Target (DUF3006 domain-containing protein from Bacilli): MKGVLDRFESQQKAVILIEEIQKEWVVPRSILPEGSSKNTWFTIEEQGDTFKIKGIDEKLTKEKAQSSAALLKKLRAKNTGSKFKRKSD

Starting nanobody (numbered sequentially, not by an antibody scheme): QVQLQESGGGLVAAGGSLRLSCAASGNSSFVYGMGWYRQAPGKERELVASIYTRGYTEYADSVKGRFTISRDNAKNTVYLAMASLKPEDTAVYYCAAFDVSIGKNSGGPIVERTYWGQGTQVTVSS

In silico complex, binder last:
Amino acid sequence: MKGVLDRFESQQKAVILIEEIQKEWVVPRSILPEGSSKNTWFTIEEQGDTFKIKGIDEKLTKEKAQSSAALLKKLRAKNTGSKFKRKSD
Amino acid sequence: QVQLQESGGGLVAAGGSLRLSCAASGNSSFVYGMGWYRQAPGKERELVASIYTRGYTEYADSVKGRFTISRDNAKNTVYLAMASLKPEDTAVYYCAAFDVSIGKNSGGPIVERTYWGQGTQVTVSS
């Protein structure tokens, strides 16, 4: 399964979101792979009552960064001051 | 599973040098750290040197200044450069890979697992 580094909660903790199970997973910063930063995606293996980071998913990290940039560009072009939801828009 | 393959052992005269290599393979190639342990006959296995993802290294006091651990993350390979070898360095040298998993819930345990190679003999003649 996949998880994304969402944020650092402190100088010692990081929060990973595992979307497939809608879970926040708190880990020590010290166990993160070298090169990890906000929005880095990981491959995660479930091992009984624990999760293990198997490594950085570089391809997914790049794909999600491109998708996020495209979404932000669309939001800025639409003038995102509106608070209304519209199905046909 | 991590699989470890050591190489570079052998017979060497006192004062000589050797370089051990250990390649990690398998689906789970990322590990928290790697290191070298050694076990002489009739003795307990002891840490020689270790290296971690954040670049920290650790050495047994008996090898400081003589041994150097290094890691090639691209190849998942750890090296032990051994210099100024002494007869008391004679042992089977085991590569180790240190793995961690973290509890699913907040405050859950850090679970450590060590994978071992088959070992390589180093013999230092006087």
């Amino acid at each position: 399964m996949k998880g994304v580094l969402d944020r650092f909660e402190s100088q010692q903790k990081a929060v990973i979101l595992i979307e497939e199970i809608q879970k926040e997973w708190v880990v020590p910063r010290s166990i993160l792979p070298e090169g990890s930063s906000k929005n880095t995606w990981f491959t995660i293996e479930e091992q009984g009552d624990t999760f293990k980071i198997k490594g950085i998913d570089e391809k997914l990290t790049k794909e999600k960064a491109q998708s996020s940039a495209a979404l932000l560009k669309k939001l800025r072009a639409k003038n995102t001051g509106s608070k209304f939801k519209r199905k046909s828009d | 599973q991590v699989q470890l393959q050591e190489s570079g052992g052998g017979l060497v005269a006192a004062g000589g040098s050797l370089r051990l290599s250990c390649a990690a393979s398998g689906n789970s190639s990322f590990v928290y750290g790697m290191g070298w342990y050694r076990q002489a006959p009739g003795k307990e296995r002891e840490l020689v040197a270790s290296i971690y993802t954040r670049g920290y290294t650790e050495y047994a006091d008996s090898v400081k200044g003589r041994f150097t651990i290094s890691r090639d993350n691209a190849k998942n390979t750890v090296y032990l450069a051994m210099a100024s070898l002494k007869p008391e360095d004679t042992a089977v040298y085991y590569c180790a890979a240190f793995d961690v998993s973290i509890g699913k819930n907040s405050g859950g345990p850090i679970v450590e697992r060590t994978y071992w190679g088959q070992g390589t003999q180093v013999t230092v003649s006087s």

All structures and binding outcomes here come from computation, not experiment.

## Candidate 1

The S101D + G103S variant is predicted to associate less readily than the starting design, which remains the template. In the template's CDR3, Ser101 hydrogen-bonds to target Thr50 and lies against target Lys52, while the Gly103 backbone hydrogen-bonds to target Trp25. The variant has no reliable pose, so neither mutation can be singled out.

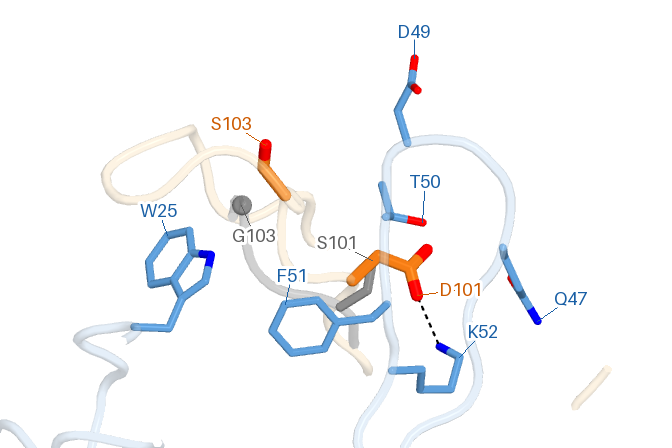
S101D + G103S near target Trp25, Thr50 and Lys52, with old side chains in gray, new ones in orange and target residues in blue. Only one of the repeated predictions is pictured each time, with dashes for its possible hydrogen bonds; the text goes by what most predictions agree on, which may be fewer bonds.

## Candidate 2

For S101R + I102L, the predicted binding outlook is negative. Binder Ile102 rests on target Trp25, Val27, Pro28 and Ile31 and forms a backbone hydrogen bond with target Phe51. Leucine branches farther from the backbone and may fit this hydrophobic patch differently, but the placement is uncertain and the arginine could also be responsible.

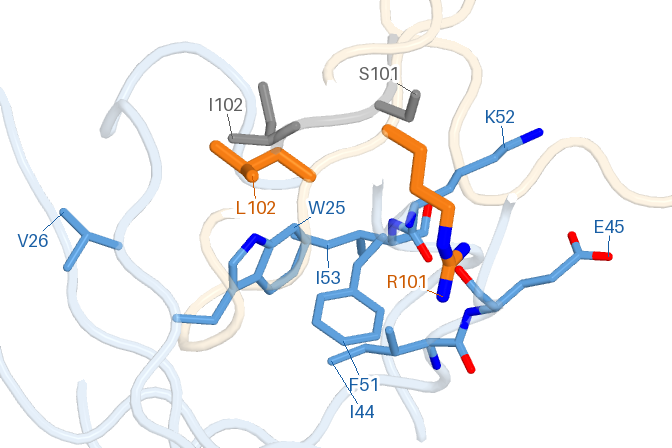
S101R + I102L overlaid on the template's pose, near target Trp25, Glu45, Phe51 and Lys52.

## Candidate 3

D99S is expected to weaken the complex. Asp99 in CDR3 forms a salt bridge with target Lys52, which a short, neutral serine cannot reproduce. No dependable pose emerges, but the result suggests that this charge pair matters.

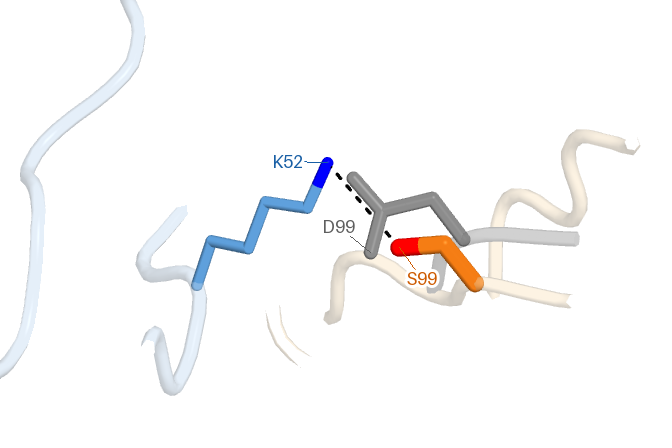
D99S beside target Lys52.

## Candidate 4

With G103E + K104R, the nanobody is predicted to bind less readily. Binder Lys104 lies along target Glu46, Asp49, Thr50 and Phe51, forming a salt bridge with Glu46 and hydrogen bonds to the backbone of Gly48 and Asp49. Arginine keeps the charge but has a broader tip, and glutamate adds negative charge near an acidic loop. Either may interfere, although the variant cannot be placed with confidence.

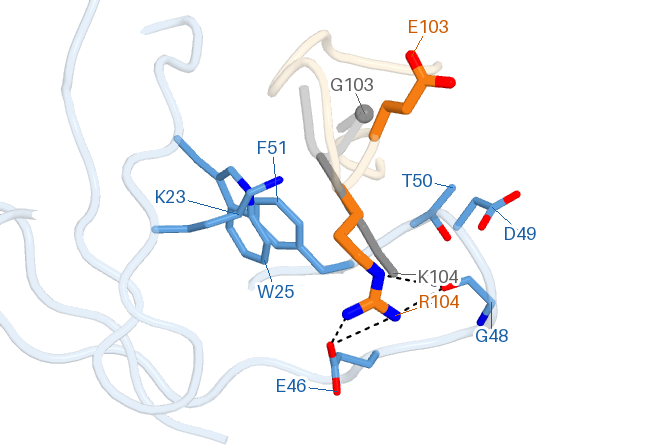
G103E + K104R near target Trp25, Glu46, Gly48 and Asp49.

## Candidate 5

The computed outlook for G33I + D99E + S101R + I102V is positive, and this candidate becomes the template. Binder Arg101 reaches farther than serine, forming a salt bridge with target Glu45 and a hydrogen bond with Gln47 while lying across target Thr50, Phe51 and Lys52. Binder Glu99 keeps the salt bridge to target Lys52, and Val102 retains isoleucine's contacts. Position 33, in CDR1, makes no steady contact before or after.

Elsewhere, binder Tyr52, Arg54 and Pro109 gain contacts with target Ser30, Leu32 and Ile31, respectively, while binder Ser28 loses its hydrogen bond to target Lys52. The added charge pair is a plausible contributor, but no mutation is isolated, and S101R also appears in the less favorable candidate 2.

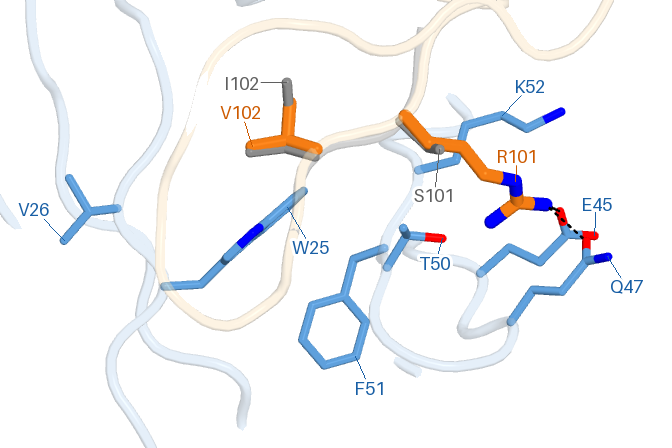
S101R + I102V among target Trp25, Glu45, Gln47, Phe51 and Lys52.

## Candidate 6

F30V + V31T + R101G + I110T is expected to weaken the complex greatly. Glycine removes the binder's Arg101 side chain and with it the salt bridge to target Glu45. Binder Phe30, which leans on target Lys54, also shrinks, whereas Val31 and Ile110 have little or no contact to lose. The arginine's loss is a likely cause, though no reliable pose confirms it.

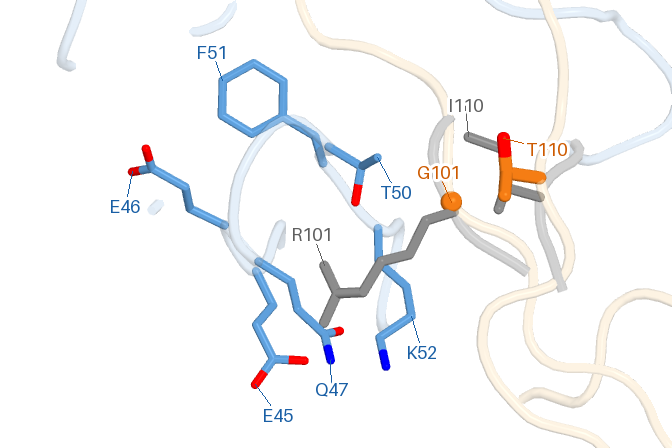
R101G + I110T near target Glu45, Gln47, Thr50 and Lys52.

## Candidate 7

The G103A variant is predicted to associate less readily than the template. Binder Gly103 contacts target Trp25 through its backbone, which alanine could in principle also do. The added methyl may shift the loop, but the pose is uncertain and the contacts do not explain the result.

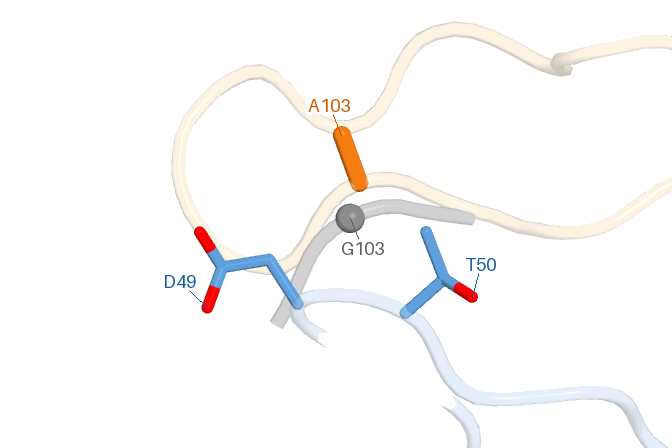
G103A overlaid on the template's pose, beside target Asp49 and Thr50.

## Candidate 8

For F30I + R54E + G103L + S106F, the modelled outlook is negative. Binder Phe106 extends serine's contact with target Val26 to Lys13, Val27 and Pro28, and adds a backbone hydrogen bond to Val26. Binder Ile30 still meets target Lys54, and Glu54 in CDR2 trades target Leu32 for Arg29 and Ser30. However, binder Leu103 loses glycine's bond to target Trp25, Val102 leaves that same residue, and Pro109 leaves target Ile31. This rearrangement of CDR3 may outweigh the added packing.

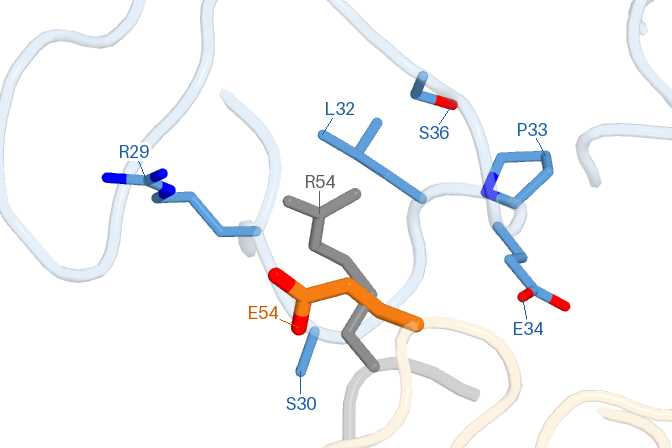
R54E near target Arg29, Ser30 and Leu32.

## Candidate 9

V102H is expected to weaken the complex substantially. Binder Val102 occupies the hydrophobic patch formed by target Trp25, Val27, Pro28 and Ile31. A larger, polar imidazole probably suits it poorly, and no convincing pose is found.

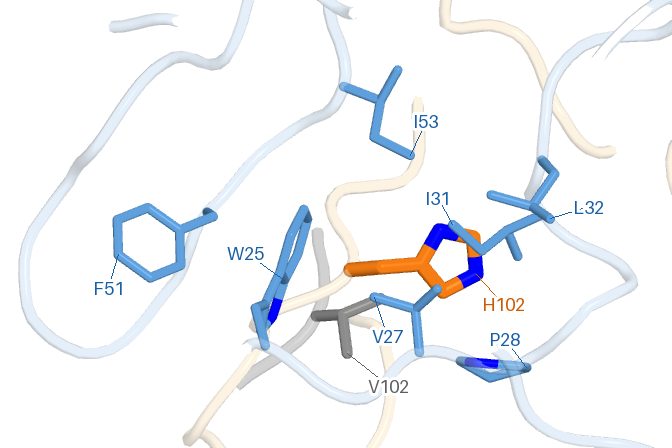
V102H overlaid on the template's pose, among target Trp25, Val27, Pro28 and Ile31.

## Candidate 10

The Y56D variant is predicted to associate more readily and becomes the template. Tyr56 in CDR2 has no steady target contact, and aspartate only grazes target Ser30. The larger change is at binder Thr53, which gains hydrogen bonds to the backbone of target Ser30 and Ile31. The benefit therefore seems indirect, with CDR2 settling against the target's short helix.

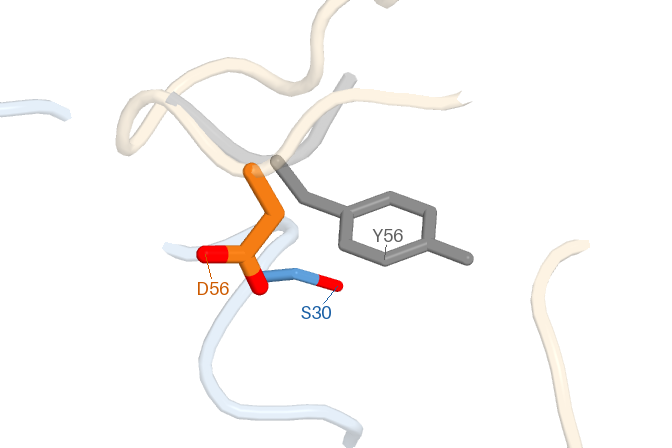
Y56D beside target Ser30.

## Candidate 11

The predicted outlook for S29D + R101N + G103D + K104N is strongly negative. Neutral asparagines cannot maintain the salt bridges from binder Arg101 and Lys104 to target Glu45 and Glu46, and Asp103 brings negative charge toward this acidic region. Binder Ser29 has only a marginal contact with target Lys54. Lost charge complementarity is a reasonable explanation, although the variant has no trustworthy pose.

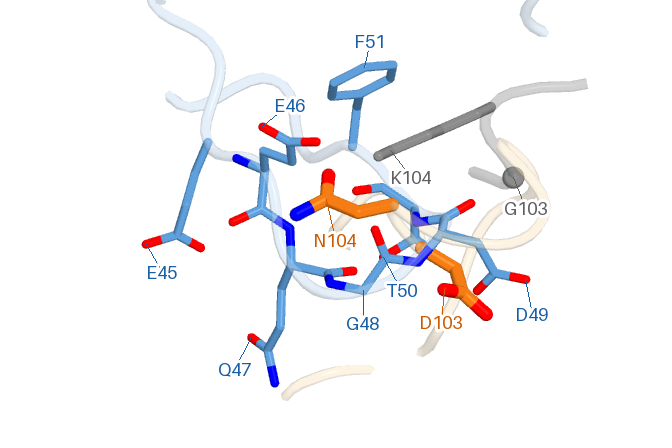
G103D + K104N overlaid on the template's pose, near target Glu45, Glu46 and Asp49.

## Candidate 12

Y52G + T53S + R101G + E112D is expected to leave the complex much weaker. Binder Gly101 loses the salt bridge to target Glu45 and merely brushes the strand that arginine covers. In CDR2, Gly52 gives up most of tyrosine's contact with target Ser30, Ser53 keeps only part of threonine's hydrogen bonding, and Arg54 disengages from target Ser30. Binder Asp112 preserves the salt bridge to target Lys52, and Phe30 gains packing, but these apparently cannot offset losses in both loops.

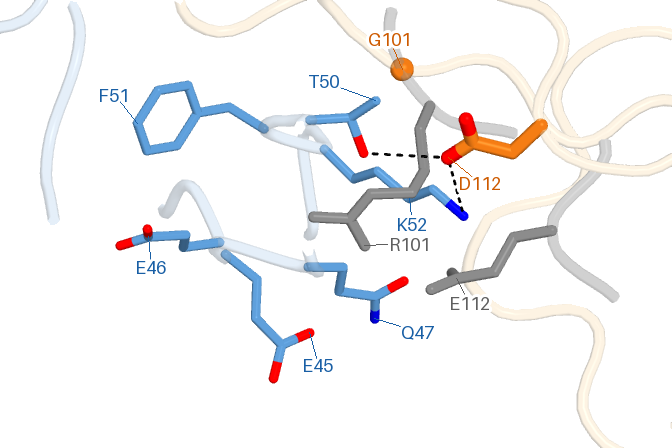
R101G + E112D near target Glu45, Thr50, Phe51 and Lys52.

## Candidate 13

With V102I + G107L + G108Y + P109A, the nanobody is predicted to bind far less readily. Binder Ile102 keeps target Trp25, Val27 and the Phe51 backbone bond but loses Pro28 and Ile31. Binder positions 107 and 108 no longer skim target Pro28, and 109 leaves target Ile31. Because isoleucine covers the whole patch in the starting design, replacing the glycines and proline may be what reshapes the loop.

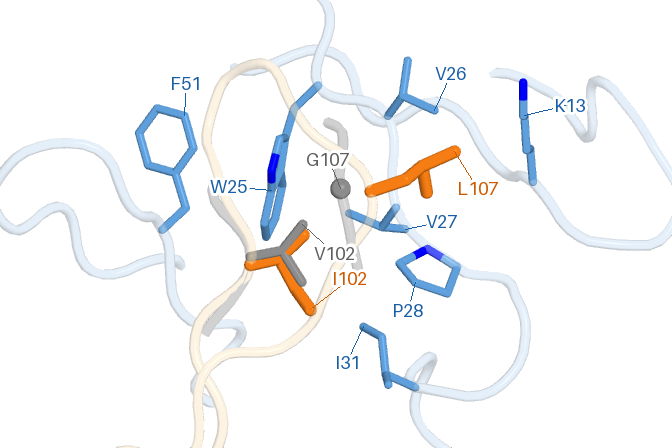
V102I + G107L near target Trp25, Val27, Pro28 and Ile31.

## Candidate 14

For Y52I, the computed outlook is strongly negative. Like tyrosine, binder Ile52 touches target Ser30, but neighboring Thr53 loses its hydrogen bonds to the backbone of target Ser30 and Ile31. New contacts from binder Tyr32, Thr53 and Asn105 do not appear to compensate. The aromatic ring may help position CDR2 against the helix.

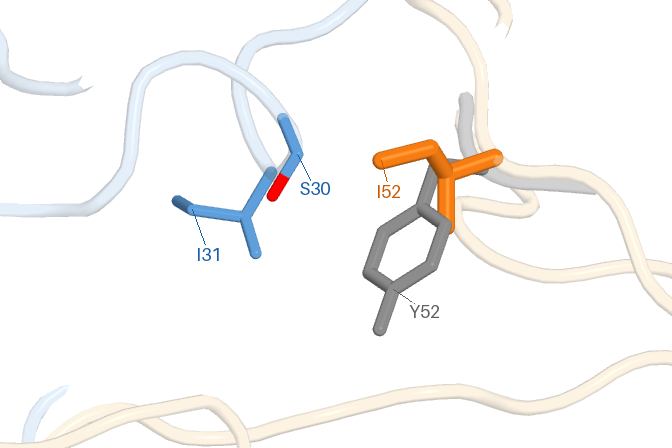
Y52I beside target Ser30 and Ile31.

## Candidate 15

V102F is expected to weaken the complex markedly, and it yields no reliable pose. Phenylalanine is hydrophobic, like the valine it replaces against target Trp25, Val27, Pro28 and Ile31. Taken with V102H, the result suggests that this site has too little room for a ring.

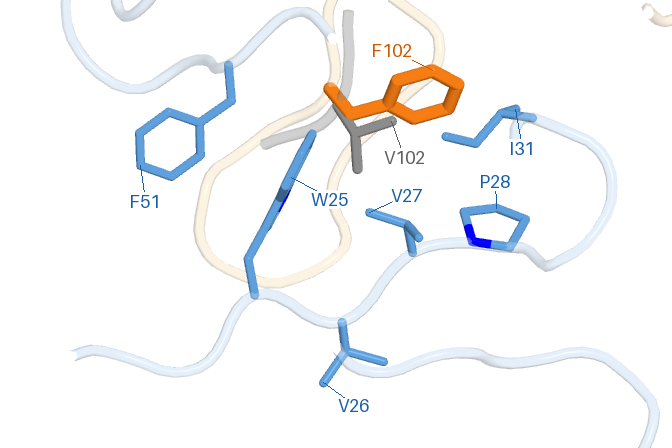
V102F among target Trp25, Val27, Pro28, Ile31 and Phe51.

## Candidate 16

The D56I + I110T variant is predicted to associate much less readily. Binder Ile56 grazes target Ser30 as aspartate does, and Thr110 loses only a faint contact with target Thr50. However, binder Thr53 and Arg54 both lose hydrogen bonds to target Ser30. This mirrors candidate 10 and is consistent with Asp56 supporting the CDR2 arrangement, although I110T may contribute.

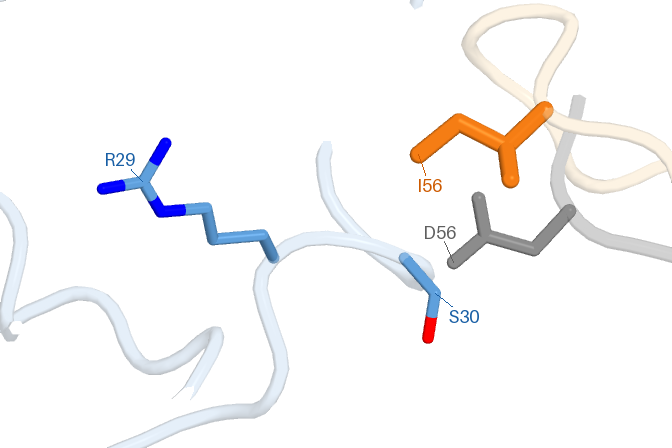
D56I near target Arg29 and Ser30.

## Candidate 17

The predicted outlook for R54N + G103S is positive, and both mutations are retained. Binder Arg54 sits close to the like-charged target Arg29. Asparagine removes that pairing, hydrogen-bonds to the Arg29 backbone and makes backbone bonds with target Ser30 and Leu32. Binder Thr53 exchanges several hydrogen bonds for packing on target Ile31 and Leu32, and framework Arg71 gains a salt bridge with target Glu34.

Binder Ser103 loses glycine's bond to target Trp25 and only lightly touches target Asp49, Thr50 and Phe51. The contacts point toward CDR2 as the source of the gain, but neither mutation is tested alone.

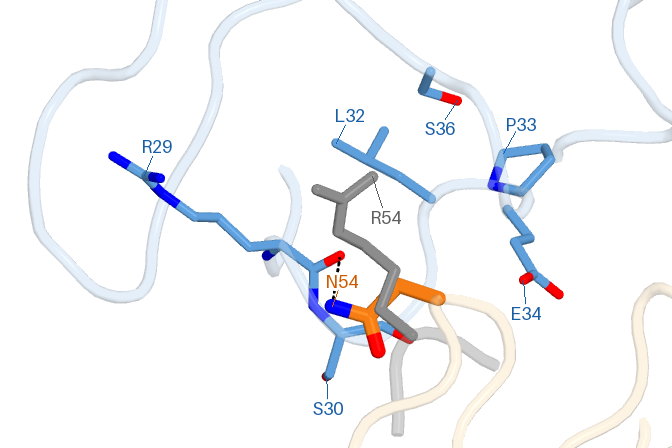
R54N among target Arg29, Ser30, Leu32 and Glu34.

## Final design and target preferences

Candidate 17 is the best overall, carrying G33I + R54N + Y56D + D99E + S101R + I102V + G103S. It is predicted to bind far better than the starting design, with moderate confidence in the modelled interface.

Final sequence: QVQLQESGGGLVAAGGSLRLSCAASGNSSFVYIMGWYRQAPGKERELVASIYTNGDTEYADSVKGRFTISRDNAKNTVYLAMASLKPEDTAVYYCAAFEVRVSKNSGGPIVERTYWGQGTQVTVSS

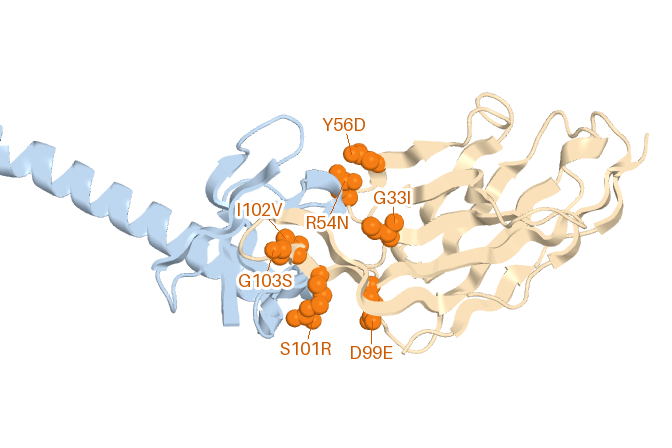
The final complex, with the target in pale blue, the binder in pale orange and side chains that differ from the start as orange spheres.

The predictions favor a CDR3 that pairs its backbone with target Asp49 and Phe51 and matches the surrounding charges. Long basic side chains, Arg101 and Lys104, meet target Glu45 and Glu46, while acidic residues at binder positions 99 and 112 meet target Lys52. Binder position 102 favors a compact, branched aliphatic residue such as valine against target Val27, Pro28 and Ile31.

In CDR2, the predictions favor hydrogen bonds from Thr53 and a neutral, polar Asn54 to the target backbone between Arg29 and Glu34, apparently supported by an aromatic Tyr52 and a small, acidic Asp56. Framework Arg71 and Asn73 add polar contacts with target Glu34.

Changes to avoid in the binder, according to these models, are rings at 102, isoleucine at 52 and loss of charge at 99. Evidence from combined mutations also argues against removing the charges at 101 and 104 or replacing the glycines and proline at 107–109 together. Position 103 appears to depend on context: serine is present in the best design, whereas alanine alone is predicted to weaken binding.